# Fitting a two-helix minibinder to a CZB domain

The surface in question belongs to a CZB domain-containing protein from Campylobacter sputorum. It is a long, helical patch where leucines, isoleucines and valines lie among charged side chains, and a 68-residue minibinder covers it with two helices. All structures and binding effects here are computed predictions, not measurements.

Target sequence: MEIMYKIFITLVKLDHVLFKVGGYGEILSENLNQLSDHLHCRLGKWACTNGKENFGDTKAFRKIETPHKMVHELINKSIKDFSNSENKSQIINNFKEAEKHTIELFNIFDEMLEEKNSKK

Starting binder: SSSSSSSSSSFEELLREAEEAYDRLQEEDNRLIEAYMNGDYSDEALIRYWDRIERDAQRLKRRLYRRL

Predicted starting complex, target first:
């Protein structure tokens, strides 16, 4: 049973909510600081260490990098774009695109556990 | 997303509660963004709601982290 995995993934999901809220907060408060890249968050550190060791043999694990990176890059890009042009429409579209990648990423977490738990 | 109750250990109950809490926080955030996109909220109102989401998420993270 991968109860510890499910707890970890729930922490990662909560980290994602906080990352998004942090991005909105930087823009609306006009602090405009860049947030972390995807390699320095909890999921990124895990993917290079225990995640790779325990799940690196799954097809789903290879699919984590791209949507994970896109979430971080789109939110940080939105902060930078606001400081340069204050184009709210483009910024909001970037956050919506980041959410599409977030949904994809969380579906991959389900696929990865299912693949690991399969009879294969 | 199921409301059915089950007889389970406190560990399984904590995990279920955490997953349900995450789903609620994510759904609320998504709804607030869509409402903001439609012009239904001011920037100040959104900041207030997001401050609450942040506090709730941080509290839940502390509970979960202690189990790791």
């Amino acid at each position: 049973m991968e109860i510890m995995y499910k707890i970890f993934i729930t922490l990662v999901k909560l980290d994602h909510v906080l990352f998004k809220v942090g991005g909105y907060g930087e823009i609306l408060s006009e602090n405009l600081n860049q947030l972390s890249d995807h390699l320095h968050c909890r999921l990124g550190k895990w993917a290079c260490t225990n995640g790779k060791e325990n799940f690196g043999d799954t097809k789903a694990f290879r699919k984590i990098e791209t949507p994970h990176k896109m979430v971080h890059e789109l939110i940080n890009k939105s902060i930078k774009d606001f400081s340069n042009s204050e184009n709210k429409s483009q910024i909001i579209n970037n956050f919506k695109e980041a959410e599409k990648h977030t949904i994809e990423l969380f579906n991959i977490f389900d696929e990865m556990l299912e693949e690991k738990n399969s009879k294969k | 997303s199921s409301s059915s109750s089950s007889s389970s250990s406190s560990f399984e109950e904590l995990l279920r509660e955490a997953e349900e809490a995450y789903d609620r926080l994510q759904e609320e955030d998504n709804r607030l963004i869509e409402a903001y996109m439609n012009g239904d909220y001011s920037d100040e109102a959104l900041i207030r709601y997001w401050d609450r989401i942040e506090r709730d998420a941080q509290r839940l993270k502390r509970r979960l982290y202690r189990r790791l």

Each mutant is built from and compared with the parent, the best design so far. Swaps are always in the binder.

## 1. L15W, E19Q, Q26S and A57M

On helix 1, L15 rests against target K6 and I7, E19 grazes target T10, and Q26 hydrogen-bonds to target E99. On helix 2, A57 meets target L18. Does this mutant hold on more tightly?

Seemingly not; its predicted grip loosens, and no reliable pose emerges. The larger tryptophan or methionine may crowd the interface.

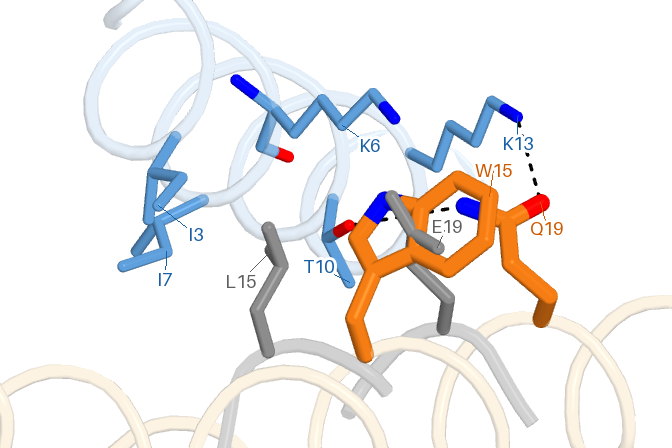
L15W and E19Q near target K6, I7 and T10, with old side chains gray, new ones orange and target residues blue. Dashes in these pictures mark polar contacts in a single prediction; the text goes by what most predictions agree on, which may be fewer bonds.

## 2. E19L and L60T

E19 only brushes target T10, while L60 lies against target L14. If we swap both, do we lose affinity?

Yes, predicted affinity falls, with no trustworthy pose. A small, polar threonine may be a poor partner for the target's leucine.

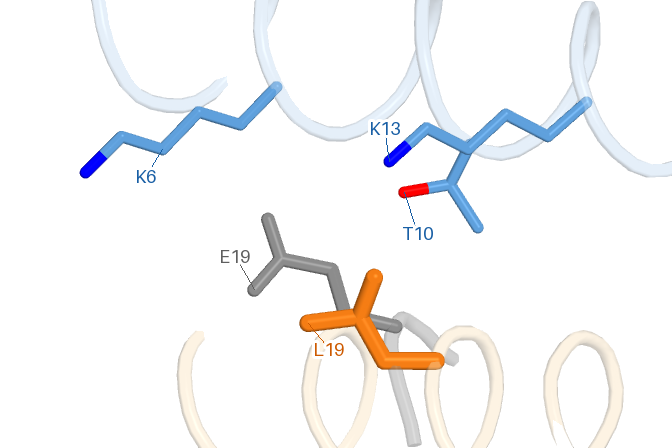
E19L beside target K6, T10 and K13.

## 3. D29T and L64F

D29 forms a salt bridge with target K20, and L64 nestles among target I7, T10 and L11. Do these swaps improve or worsen binding?

They are predicted to worsen it. The pose is uncertain, and either the lost charge or the bulky ring could be responsible.

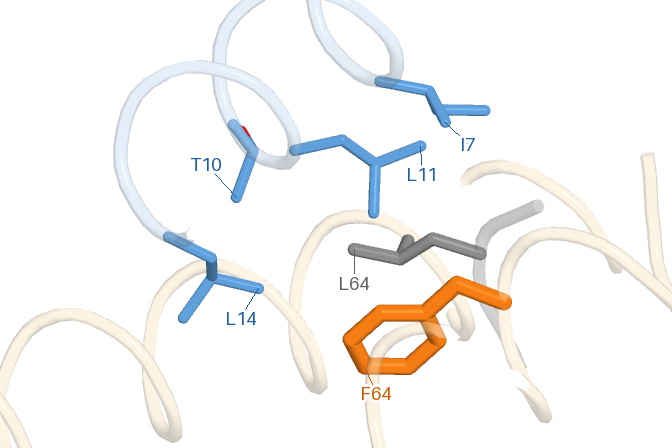
L64F among target I7, T10, L11 and L14.

## 4. L15I, E54K, K61A and L68V

L15 touches target K6 and I7, E54 target L18, and L68 target M4 and I7. K61 lies across target L11, L14 and L18 and pairs with D15. Gain, loss or wash?

A predicted wash, so the parent stays. I15 and K54 keep the same partners, V68 retains only target M4, and A61 loses nearly all contact. A new salt bridge from binder E34 to target K96 may compensate.

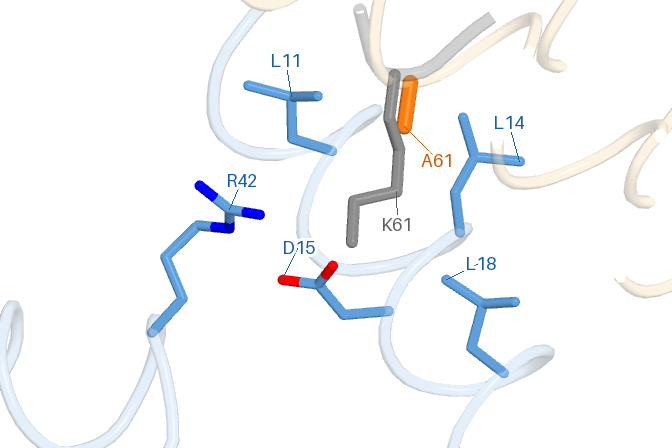
K61A facing target L11, L14, D15, L18 and R42.

## 5. Y22F, L25V, Y36E and W50Q

Y22 contacts target K13, V17 and F106, and W50 covers target V21, Y24 and L28. Binder L25 and Y36 make only glancing contact. Is the grip any tighter?

Apparently not; it is modelled as looser, without a dependable pose. Trading aromatic rings for polar groups may cost hydrophobic packing.

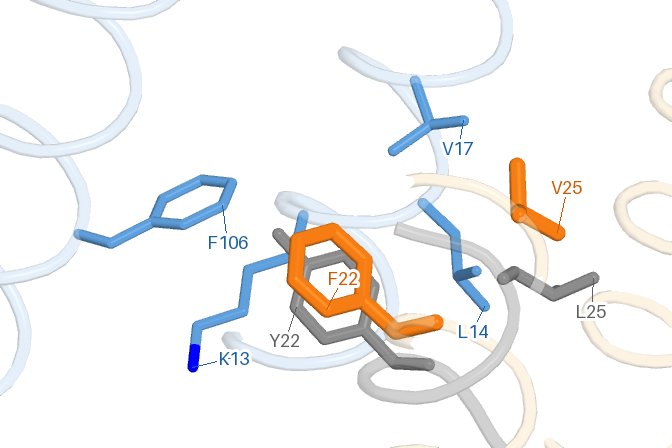
Y22F and L25V near target K13, L14, V17 and F106.

## 6. D43I and Q58E

On helix 2, D43 skims target L28 and Q58 leans on target L18. Do these swaps cost affinity?

Yes, computed affinity drops. No convincing pose is available to explain why.

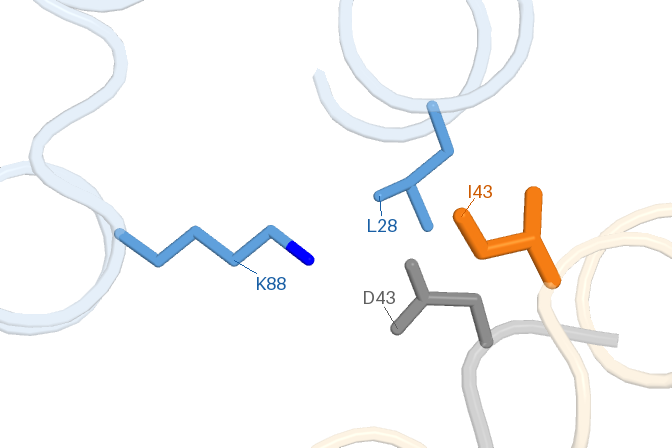
D43I near target L28 and K88.

## 7. K61Y and L68K

K61 bridges to target D15, and the terminal L68 covers target M4 and I7. Does changing them help or hurt?

It hurts predicted binding and leaves the pose unresolved. Mutant 4 tolerates losing that bridge, so tyrosine's bulk or a charge beside the greasy patch seems a likelier cause.

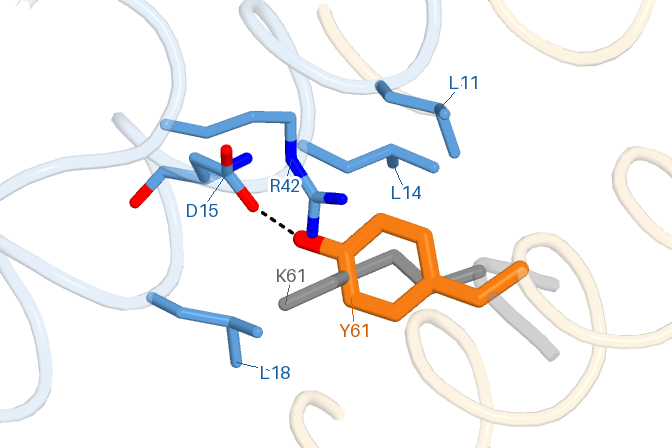
K61Y beside target L11, D15, L18 and R42.

## 8. I47M and W50R

Early in helix 2, I47 touches target L28, and W50 spans target V21, Y24 and L28. After these swaps, does binding go down?

No, it is predicted to go up, and this becomes the parent. M47 keeps target L28, while R50 lies against target V21, Y24 and G25. Binder E12 and I33 pick up target I3 and F95, respectively. Arginine may suit this spot by packing with its stem while its charge stays solvated, though the swaps share the credit.

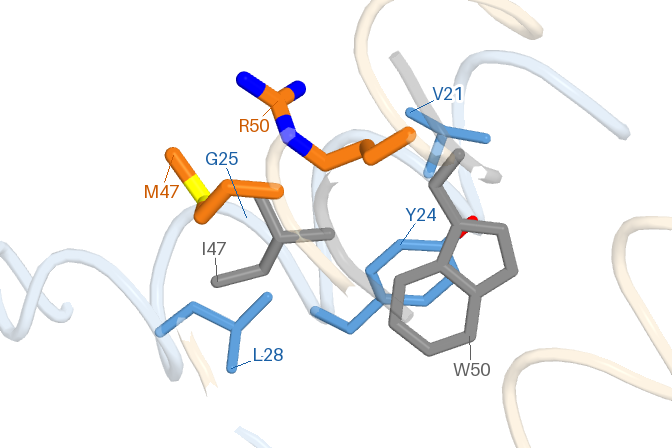
W50R and I47M against target V21, Y24, G25 and L28.

## 9. F11L

At the start of helix 1, F11 now sits on target M4. Is leucine a gain, a loss or a wash?

A predicted gain, and it is carried forward. Binder L11 meets target I3 instead, while binder Y22 loses target L14. A smaller hydrophobic side chain may fit this end more comfortably.

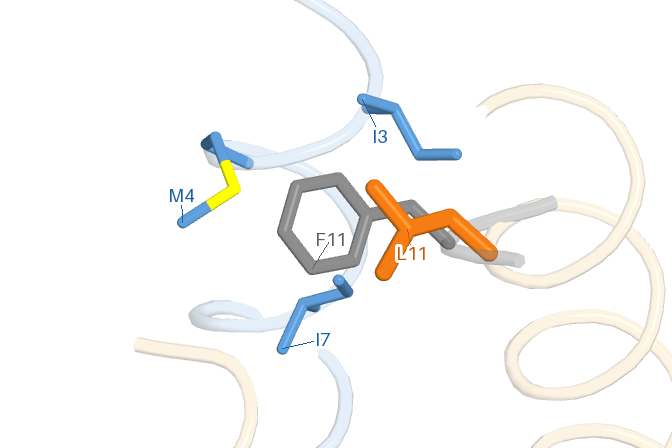
F11L near target I3, M4 and I7.

## 10. M37A

At the other end of helix 1, M37 rests on target I92. Does the alanine mutant hold on more tightly?

Seemingly yes; modelled binding improves, and the swap stays. A37 still reaches target I92, and binder Y22 regains target L14. A methyl group may be all this contact needs.

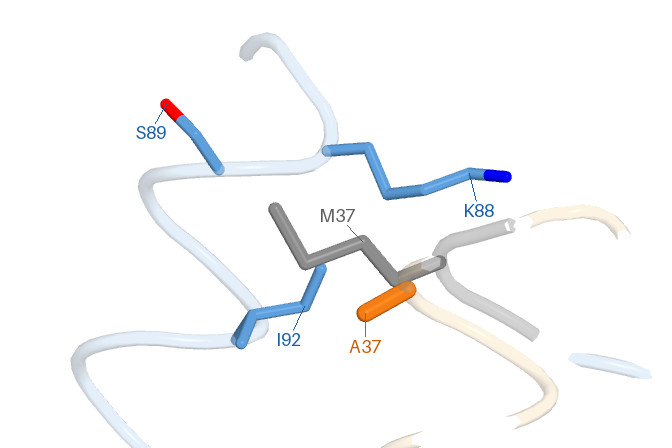
M37A beside target K88, S89 and I92.

## 11. E54W and K61D

E54 touches target L18, while K61 pairs with target D15 but sits near the target's positive R42. Do we lose affinity with these swaps?

No, predicted affinity is about level, and the parent stands. W54 spreads over target L18, V21 and G22. D61 bridges to target R42 but now faces the negative D15, apparently exchanging one electrostatic compromise for another.

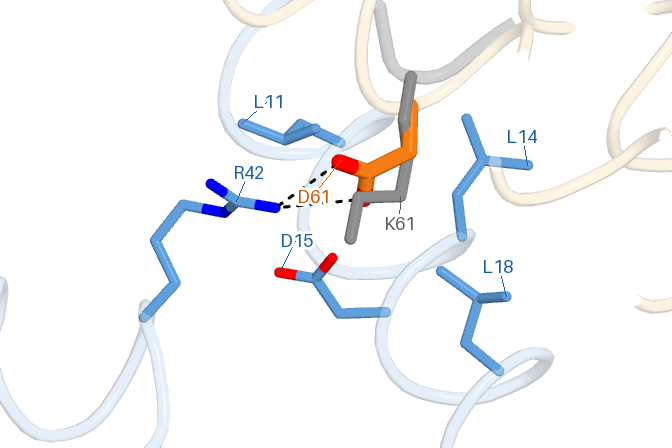
K61D near target D15, L18 and R42.

## 12. R50W and L64P

R50 hydrogen-bonds to the backbone of target V21, and L64 sits among target I7, T10 and L11. Is binding better or worse?

Far worse in the prediction, with no credible pose. Proline lacks the backbone hydrogen-bond donor a helix needs and may disrupt helix 2, but losing arginine could matter too.

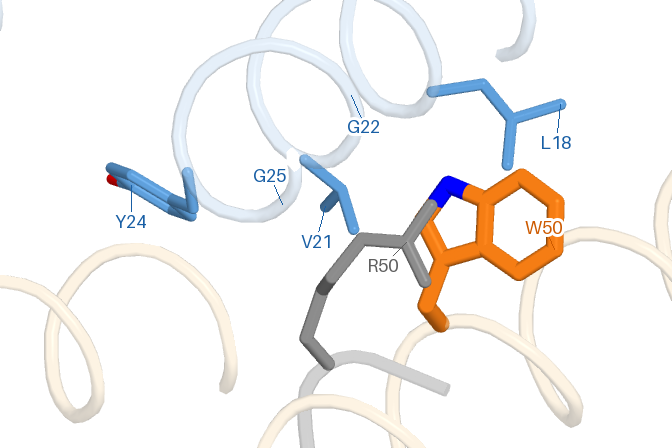
R50W near target V21, G22, Y24 and G25.

## 13. D29A and D43N

D29 pairs with target K20 but lies close to the target's negative E99. D43 contacts target L28. Without these acids, does binding go down?

No, computed binding goes up, giving a new parent. A29 hardly reaches the target, N43 keeps target L28, and binder N30 gains a hydrogen bond to target K20. Removing charge near an acid and a leucine may outweigh the lost bridge.

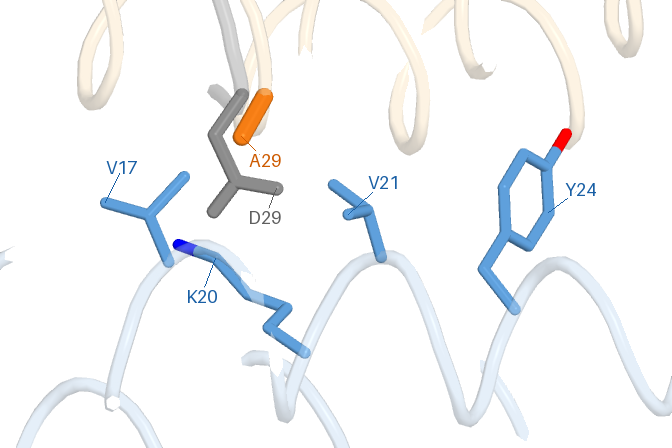
D29A facing target V17, K20, V21 and Y24.

## 14. A37M and R50W

A37 touches target I92, and R50 touches target V21 and G25. Is restoring both original residues a gain, a loss or a wash?

A large predicted loss. Yet M37 still meets target I92, and W50 contacts target V21 and Y24, even keeping the backbone hydrogen bond. These contacts don't explain the drop.

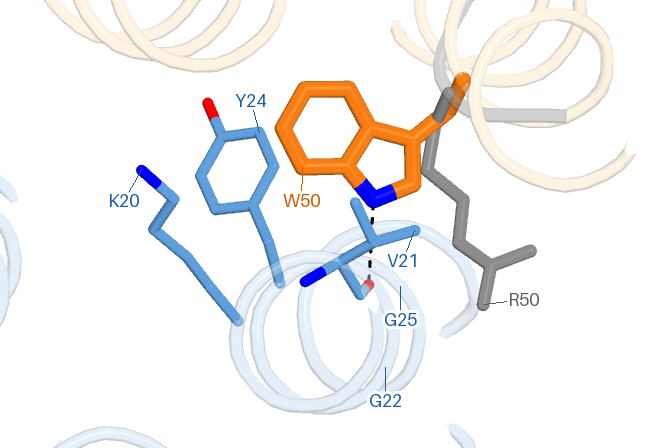
R50W beside target K20, V21, Y24 and G25.

## 15. I33V and Y65E

I33 lies against target K20 and F95, while Y65 grazes target L11 and R42. Does this mutant grip more tightly?

Seemingly not; its predicted grip stays similar, so the parent remains. V33 meets target Y24, I92 and F95, and E65 bridges to target R42. Binder K61 slips off target L14 and L18, perhaps offsetting those gains.

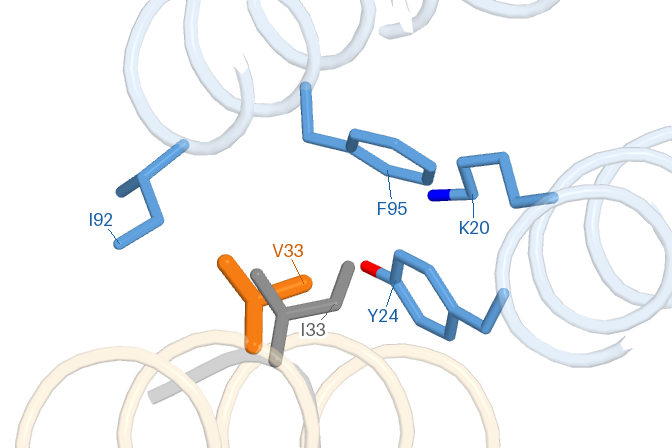
I33V among target K20, Y24, I92 and F95.

## 16. E17D, Y22A, N30E and I33V

Along helix 1, E17 has no steady partner, and Y22 covers target K13, L14 and V17. N30 hydrogen-bonds to target K20, and I33 touches target K20 and F95. Do we lose affinity?

No, we are predicted to gain it, and all four swaps are kept. D17 stays uninvolved and A22 retains target L14. E30 lies against target I103 and the like-charged E99, while V33 meets target Y24, F95, K96 and E99. Binder Q26 gains target T102 and F106, suggesting that the helix settles differently, though no single swap can be credited.

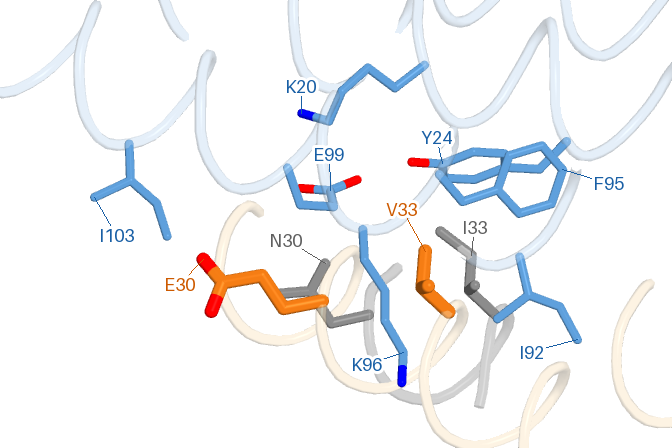
I33V and N30E near target Y24, F95, K96, E99 and I103.

## 17. Y36E and R50M

Y36 tucks against target L28, K88, I92 and F95, and R50 bonds to the backbone of target V21. Do these swaps improve or worsen binding?

They greatly worsen predicted binding, leaving no reliable pose. Glutamate puts charge into a mostly hydrophobic patch, and methionine's side chain cannot donate a hydrogen bond; either may contribute.

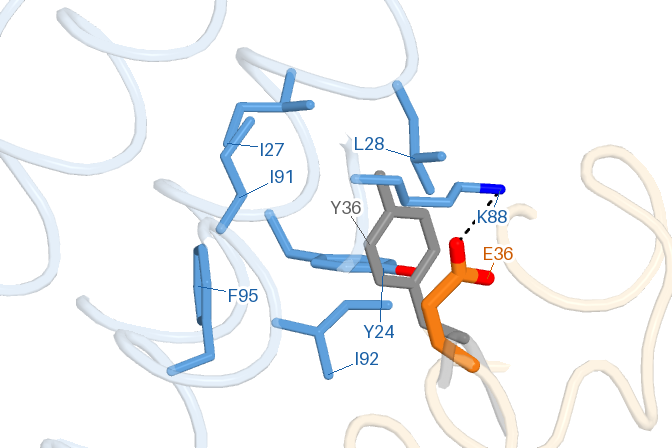
Y36E among target L28, K88, I92 and F95.

## 18. R50Y

R50 both rests on target V21 and hydrogen-bonds to its backbone. With tyrosine there, does binding go down?

Yes, predicted binding falls steeply. Y50 touches target V21 without the hydrogen bond, and helix 1 loses contacts with target E99, T102 and I103. The rigid ring may shift how the whole binder sits.

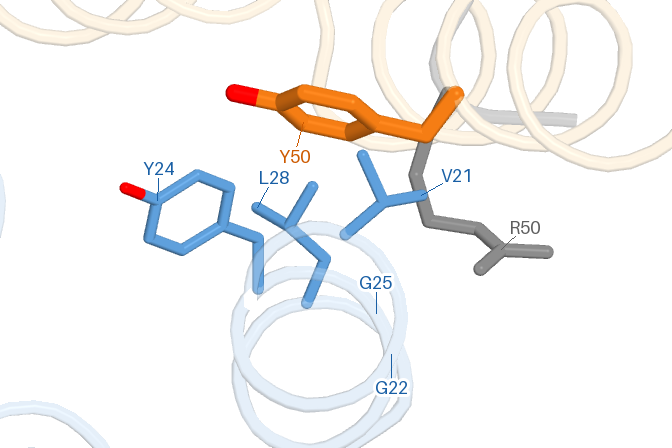
R50Y beside target V21, G22, Y24, G25 and L28.

## What this target wants

The best design is mutant 16, with a confidently modelled interface and far better predicted binding than the start. It carries F11L, E17D, Y22A, D29A, N30E, I33V, M37A, D43N, I47M and W50R.

Final binder: SSSSSSSSSSLEELLRDAEEAADRLQEEAERLVEAYANGDYSNEALMRYRDRIERDAQRLKRRLYRRL

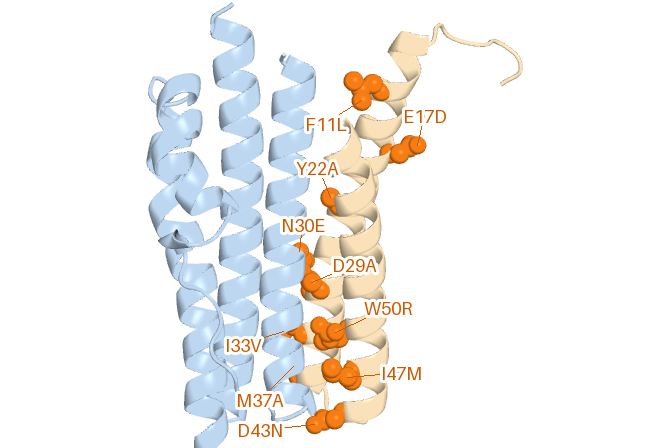
The final complex, with the target pale blue, the binder pale orange and side chains that differ from the start as orange spheres.

The predictions most clearly favor arginine at binder position 50, against target V21. Every mutant replacing it fares far worse, though only R50Y tests this alone. Shape probably matters as well as hydrogen bonding, since tryptophan can make the same bond.

On helix 1, they favor modest hydrophobic side chains: leucine at 11 for target I3 and alanine at 37 for target I92. Binder V33 and Y36 cover the patch around target F95, Q26 hydrogen-bonds to target K20 and E99, and E34 pairs with target K96. Binder L15, L60, L64 and L68 cover the greasy strip from target I3 to L14, although none is tested alone.

The predictions disfavor rings at 50 and, less certainly, proline in helix 2 and charges in place of Y36 or L68. Salt bridges at 29 and 61 appear dispensable, so a close fit looks like the better guide on this surface.